Client: A tyrosine on one of the target's loops lies right against my binder's first helix. The target is an RTX toxin-activating lysine-acyltransferase from Yersinia, and the minibinder has 69 residues.

Target sequence: MIQGDNKVLLLESSEIQEIMGGVMLLTQRSPLHRAYLVSEWYQQIYPAITLNQFRYYTDEHGNPLAFCNWAFLSKKNMNEILSGERDIRKEDWQSGSNMFFPEMIAPYGHAKMMATDLRRNILSSRKGERVCAIRGQPNKQNSLAKPRVQWFKI

Starting binder: DKDKLIVLQRKSAAFYAYTYRKLKENAEKKGEKIKLSPEKIGKIEALLKKFAEGTMTSADYKKLAKLYD

Folding the sequences together gives this model.
Amino acid sequence: MIQGDNKVLLLESSEIQEIMGGVMLLTQRSPLHRAYLVSEWYQQIYPAITLNQFRYYTDEHGNPLAFCNWAFLSKKNMNEILSGERDIRKEDWQSGSNMFFPEMIAPYGHAKMMATDLRRNILSSRKGERVCAIRGQPNKQNSLAKPRVQWFKI
Amino acid sequence: DKDKLIVLQRKSAAFYAYTYRKLKENAEKKGEKIKLSPEKIGKIEALLKKFAEGTMTSADYKKLAKLYD
Repeated sequence: MIQGDNKVLLLESSEIQEIMGGVMLLTQRSPLHRAYLVSEWYQQIYPAITLNQFRYYTDEHGNPLAFCNWAFLSKKNMNEILSGERDIRKEDWQSGSNMFFPEMIAPYGHAKMMATDLRRNILSSRKGERVCAIRGQPNKQNSLAKPRVQWFKI
Repeated sequence: DKDKLIVLQRKSAAFYAYTYRKLKENAEKKGEKIKLSPEKIGKIEALLKKFAEGTMTSADYKKLAKLYD
């Protein structure tokens, strides 16, 4: 059932189920994401889908290619989550104005396509603002790599 | 449970495991030894074994993260 003035916010149960299934397949192709417990997977993926705070990409045959989601956090919530003090909670996803991308999953090389789509279609009203994600550095010769918070100017 | 890994720690540990494996693979391809002390290698491998076995705690994760500093 589609209600209200914003049909984009009212995904049907079958659409949510299809996206959840496709994202599950994507996480299994990612060394980082396949380590999740099922409950952790659910808590990191499902709330954003219900809030229409995600992008899900498929090829022409419907095969999943990439997924990302985002949260709008209060400064307090962002600090607690990014410091590693606690996990994001259901109530955090719309708690403020600071945009954070908890999950960006592109195991087949679609990260640039995804970033272009986000800048054009999701972030266009936020030019001049900064958003963040946690990203790893590629391993450079004979050095260890460490994930870190990375800020992007829109 | 306060000894349980949180999601960020689990994802980071998976990243550490992946990047360490690539470091080893790159060294083998070049016929070189990893440029880390044997002691540090031993500590990293012991902690990554706990991760692989599902027994890594948050305290173990913090030790691993410091070795990657």

Consultant: That is target Tyr36. Binder helix 1 runs from there past Leu32 to the target loop spanning Gly136 to Pro147. All the structures and binding outcomes here are computed, and none comes from an experiment. Each mutant is compared with the reference, the best design up to that point.

Client: What does Ile6Phe/Gln9Glu do to the binder?

Consultant: Predicted affinity is lower. Ile6, in the loop before helix 1, rests on target Gly84, Arg86 and Asp87. The phenylalanine trades Gly84 for Glu85, while position 9 only grazes Gly84 with either side chain. Binder Lys4 gains a salt bridge to Asp87, but Ala14 loses target Leu32. The ring may be too bulky, though the two swaps can't be separated.

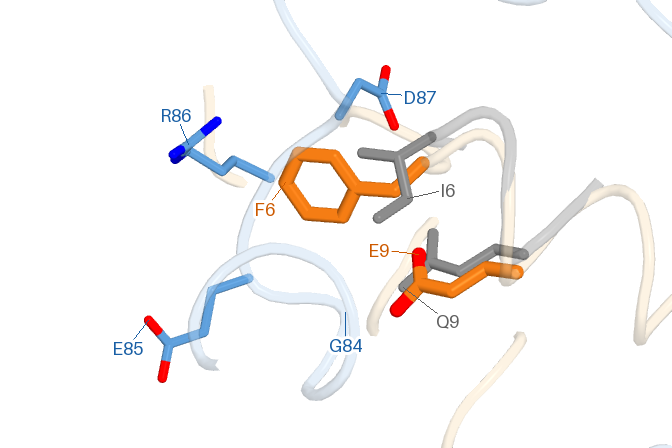
Ile6Phe/Gln9Glu beside target Gly84, Glu85, Arg86 and Asp87, with old side chains in gray, new ones in orange and target residues in blue. Only one of the repeated predictions is pictured each time, with dashes for its possible hydrogen bonds; a bond that most other predictions lack is treated as absent in the text.

Client: And Lys11Arg/Phe15Met?

Consultant: The pair is computed to be strongly unfavorable. Both positions are on helix 1. Lys11 hydrogen-bonds to target Tyr36 and the Pro102 backbone and forms a salt bridge with Glu103. Phe15 lies against target Leu32, Gly136 and Ala145 through Pro147. The mutant has no reliable placement, so there are no new contacts to read. Arginine keeps the charge whereas methionine gives up a rigid ring, but either could be responsible.

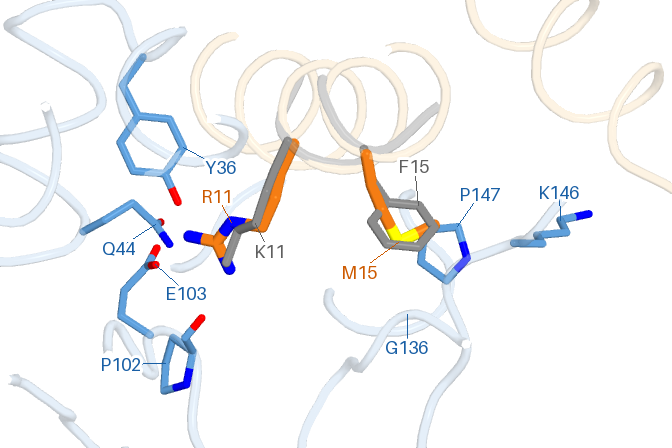
Lys11Arg/Phe15Met laid onto the reference pose, with target Tyr36, Pro102, Glu103, Gly136 and Pro147.

Client: How about Val7Ala/Leu8Met?

Consultant: Predicted affinity decreases sharply. At the start of helix 1, Val7 touches target Tyr36, Glu40, Gln44 and Asp87, and Leu8 sits on Ile134. One side chain shrinks and the other becomes more flexible, but the modelled complex is too uncertain to show which matters.

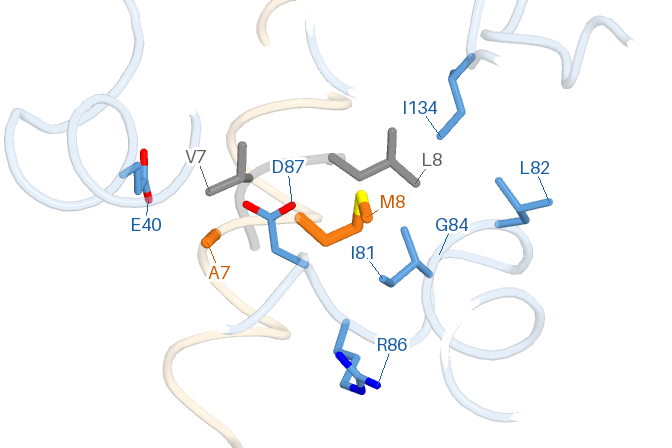
Val7Ala/Leu8Met with target Glu40, Ile81, Asp87 and Ile134.

Client: What happens with Ile6Thr/Lys11Arg?

Consultant: Predicted affinity is much higher, and this becomes the reference. Thr6 stays against target Gly84 and Arg86. Arg11 keeps the lysine's bonds to Tyr36, Pro102 and Glu103 and also reaches His33. Its broad guanidinium group may fit that polar site better, and threonine may suit a charged loop better than isoleucine, but neither can take sole credit. Since arginine can be accommodated, Phe15Met becomes the likelier culprit in the earlier pair.

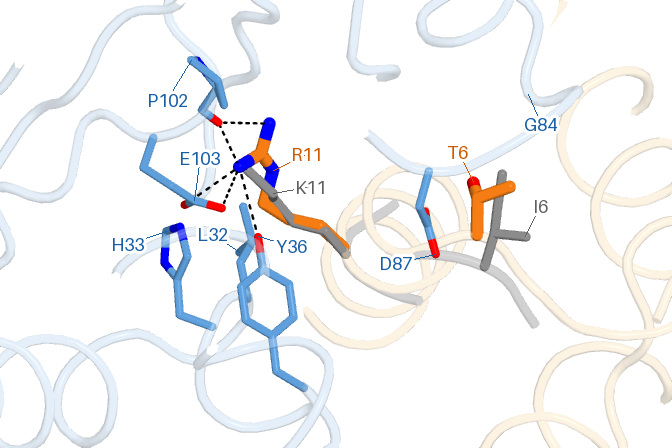
Ile6Thr/Lys11Arg with target His33, Tyr36, Gly84, Pro102 and Glu103.

Client: What about Arg10Leu?

Consultant: It is expected to reduce affinity greatly. Arg10, on helix 1, stretches along target Ala35, Tyr36 and Leu37 and forms a salt bridge with Glu40. Leucine keeps only Ala35, and binder Arg11 loses His33. Some contacts appear elsewhere, but they apparently can't replace the arginine's reach and charge.

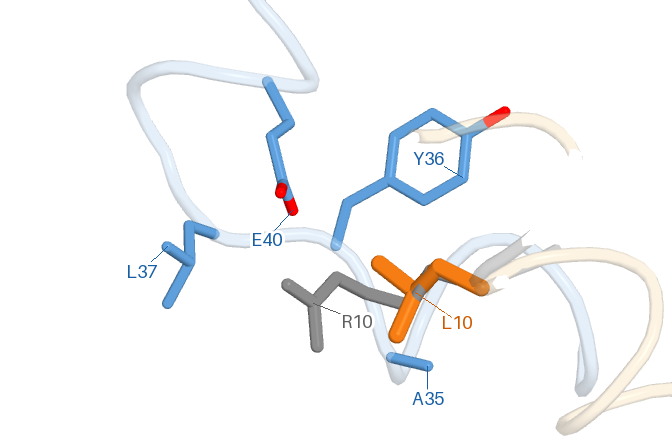
Arg10Leu with target Ala35, Tyr36, Leu37 and Glu40.

Client: And Val7Ala by itself?

Consultant: That swap is predicted to be beneficial, and it joins Thr6 and Arg11 in the reference. Alanine still touches target Tyr36, Glu40 and Gln44 and keeps the backbone hydrogen bond to Asp87, while binder Leu8 now reaches Phe100. A smaller side chain that favors helices may let this end settle more snugly. Suspicion for the Val7Ala/Leu8Met result shifts to the methionine, although that pair was on the starting sequence.

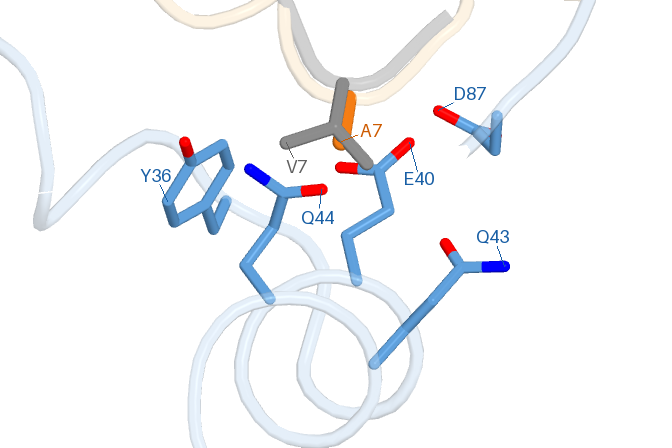
Val7Ala with target Tyr36, Glu40, Gln43, Gln44 and Asp87.

Client: What does Lys4Arg/Thr19Val do?

Consultant: Predicted affinity is about the same, so the reference stays. Lys4, in the opening loop, has no lasting partner, and arginine only brushes target Leu37 and Ser39. On helix 1, Thr19 rests on target Pro138, and the similarly shaped valine adds Leu144 and Ala145. Binder Tyr68 loses Ala145, however, so packing may simply be redistributed.

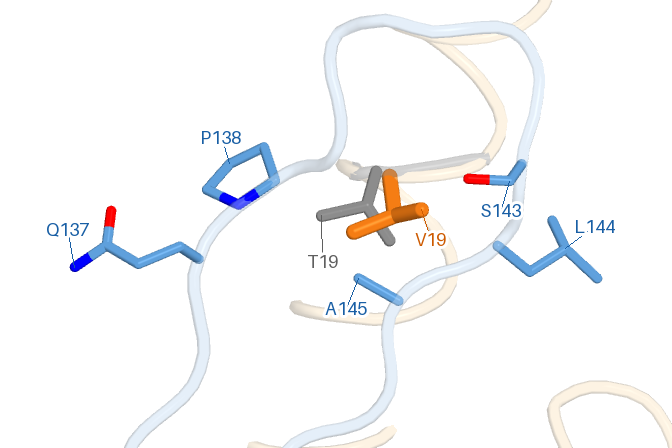
Thr19Val with target Gln137, Pro138, Ser143, Leu144 and Ala145.

Client: And Lys22Arg?

Consultant: It is predicted to be neutral and isn't kept. Lys22, further along helix 1, only skims target Asn139, and arginine finds no consistent partner. Exchanging one positive side chain for another at the rim probably changes little.

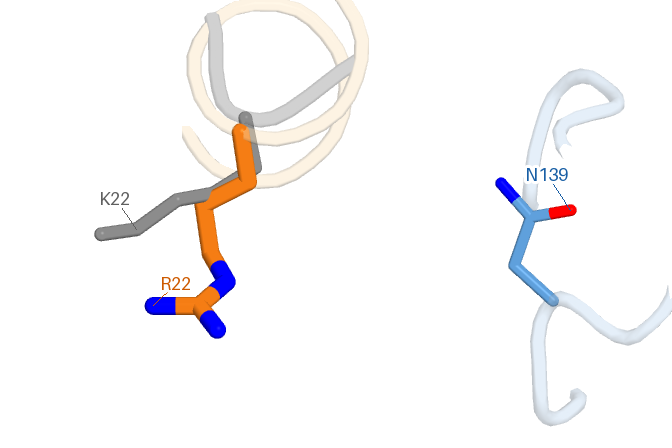
Lys22Arg near target Asn139.

Client: What about Ala65Ser?

Consultant: Predicted affinity hardly moves, so alanine stays. This helix 3 residue already hydrogen-bonds to target Lys146 through its backbone. Serine adds a side-chain bond to the same lysine, while binder Tyr68 loses Ala145. The new bond may do little more than replace bonds to water.

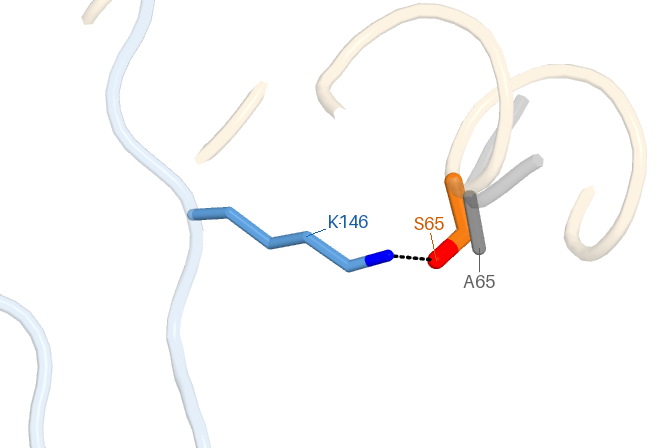
Ala65Ser with target Lys146.

Client: How does Thr6Tyr fare?

Consultant: It is computed to be highly unfavorable. Thr6 in the reference touches target Gly84, Arg86 and Asp87, whereas tyrosine makes no stable contact. Binder Ala7 also loses Gln44, Leu8 loses Phe100 and Arg11 loses His33. Together with the Phe6 mutant, this suggests that an aromatic ring fits poorly against that target loop.

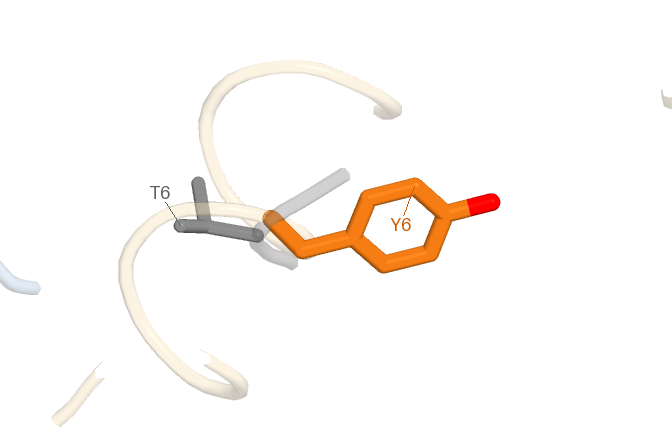
Thr6Tyr, with the reference binder laid onto the mutant's pose.

Client: And Tyr18Glu?

Consultant: No real change in affinity is predicted, and the tyrosine stays. Either side chain at this helix 1 position lies against target Pro31 and Pro138. Glutamate's methylene groups may supply enough of that packing while its charge remains in water.

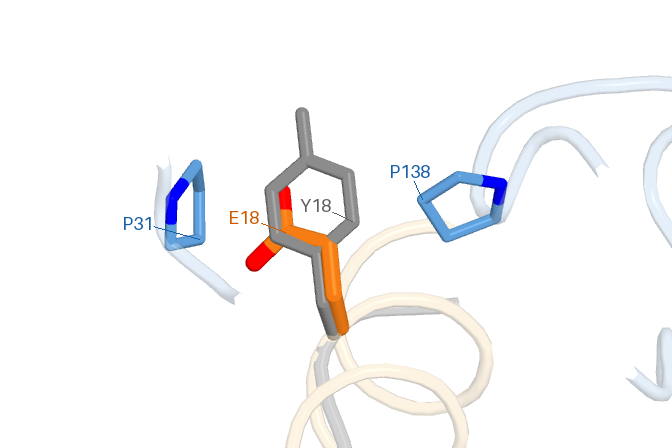
Tyr18Glu with target Pro31 and Pro138.

Client: What about Ile44Asn?

Consultant: Predicted affinity decreases steeply. Binder Ile44, on helix 2, meets target Leu144, as do binder Leu36 and Tyr68. Asparagine loses that contact, binder Ala65 loses its bond to Lys146, and Tyr68 and Leu8 lose Ala145 and Phe100. A polar amide probably spoils the hydrophobic patch that receives Leu144, and it may also loosen the binder's own fold.

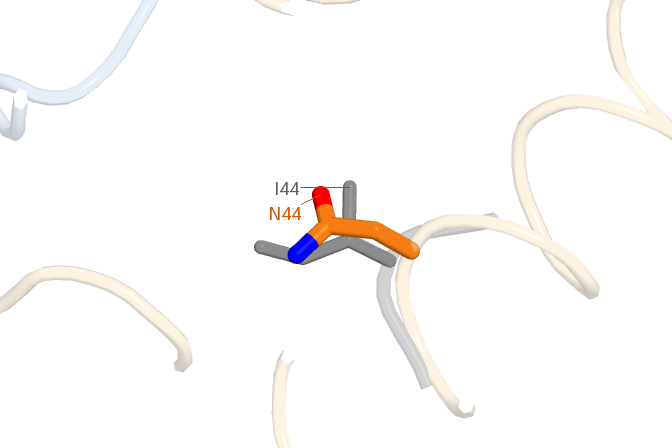
Ile44Asn, with the reference binder laid onto the mutant's pose.

Client: What happens with Arg11Met/Thr19Leu?

Consultant: The pair is predicted to be severely deleterious, and no dependable pose emerges. Methionine can't reproduce Arg11's salt bridge to target Glu103 or its hydrogen bonds to Tyr36 and Pro102. That is a plausible cause, but leucine is also larger than the threonine beside target Pro138 and could contribute.

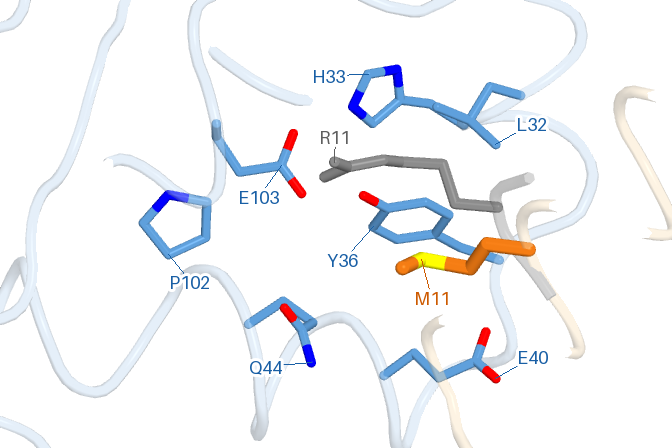
Arg11Met with target Leu32, His33, Tyr36, Pro102 and Glu103.

Client: And Ala14Tyr?

Consultant: Predicted affinity is far lower. Ala14, on helix 1, sits against target Leu32. Tyrosine lies on Pro31, Arg34 and Ala35 instead, while binder Arg10 loses Ala35 and Leu8 loses Phe100. Despite its new contacts, the ring seems to disturb a close fit that only needs a methyl group.

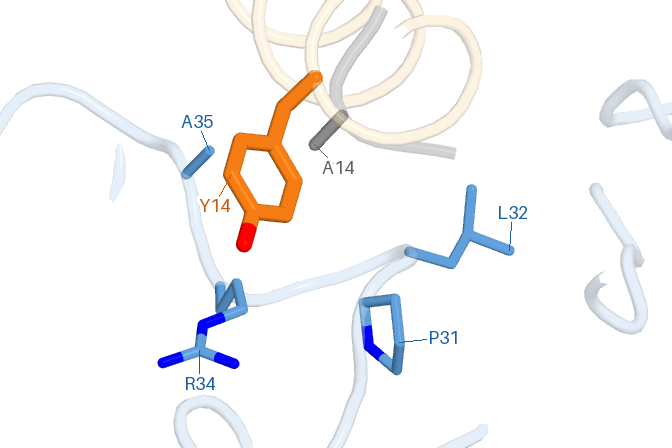
Ala14Tyr with target Pro31, Leu32, Arg34 and Ala35.

Client: How about Leu5Asn?

Consultant: It is expected to reduce affinity substantially. Leu5, in the opening loop, only grazes target Glu40, and asparagine lightly touches Glu40 and Asp87, so these contacts don't explain the result. Binder Thr6 loses Gly84, Leu8 loses Phe100 and Arg11 loses His33, which suggests that leucine helps position its neighbors.

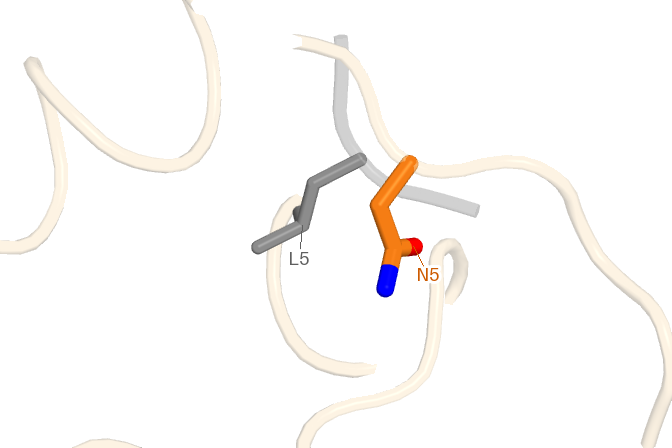
Close-up of the Leu5Asn swap.

Client: And Arg11Leu/Phe15Leu?

Consultant: Predicted affinity is much lower, and the binder can't be placed with confidence. Leucine at 11 offers no charge or side-chain hydrogen bond for target Glu103, Tyr36 and Pro102. At 15 it has less surface than the ring that spans target Leu32 to Pro147. Either loss could be enough.

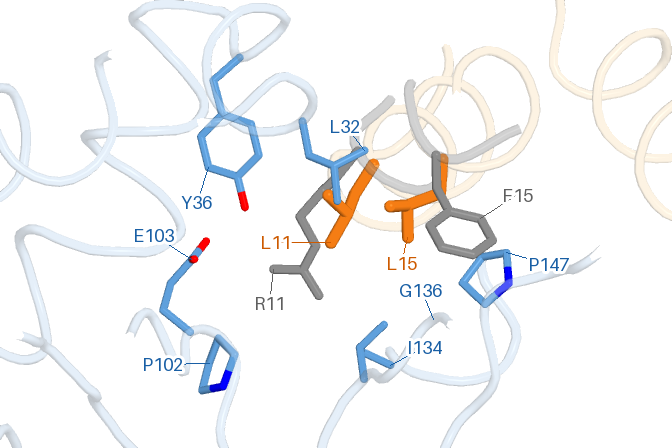
Arg11Leu/Phe15Leu with target Leu32, Tyr36, Pro102, Glu103, Gly136 and Pro147.

Client: Which design comes out best overall?

Consultant: Ile6Thr/Val7Ala/Lys11Arg. Its predicted affinity is far higher than the starting binder's, and its interface is modelled with confidence.

Final binder: DKDKLTALQRRSAAFYAYTYRKLKENAEKKGEKIKLSPEKIGKIEALLKKFAEGTMTSADYKKLAKLYD

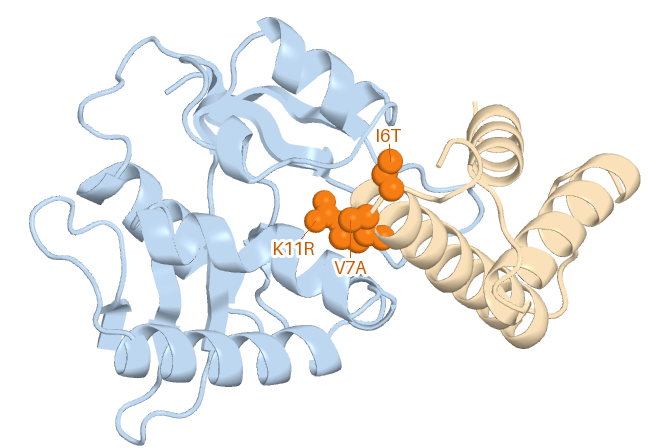
The whole final complex, with the target in pale blue, the binder in pale orange and the side chains that differ from the start as orange spheres.

Client: So what does this target want from a binder?

Consultant: The predictions favor a helix that presents long, positive side chains to the target's glutamates on either side of Tyr36: Arg10 for Glu40, and Arg11 for Glu103 and the Pro102 backbone. They favor compact residues nearby, with Thr6 against the Gly84 to Asp87 loop, Ala7 by Tyr36 and Ala14 on Leu32.

Hydrophobic packing carries much of the rest: binder Leu8 on target Phe100 and Ile134, Phe15 between Leu32 and Pro147, and Ile44 on Leu144. The case for Leu8, Arg11 and Phe15 is less direct, because they only change in pairs. Binder positions 4, 18, 19, 22 and 65 tolerate the particular swaps in the neutral mutants, with no predicted gain.

The predictions argue against aromatic rings at binder positions 6 and 14, hydrophobic replacements for either arginine, and asparagine in place of Leu5 or Ile44. New contacts count for little in these models when they come at the cost of the existing fit.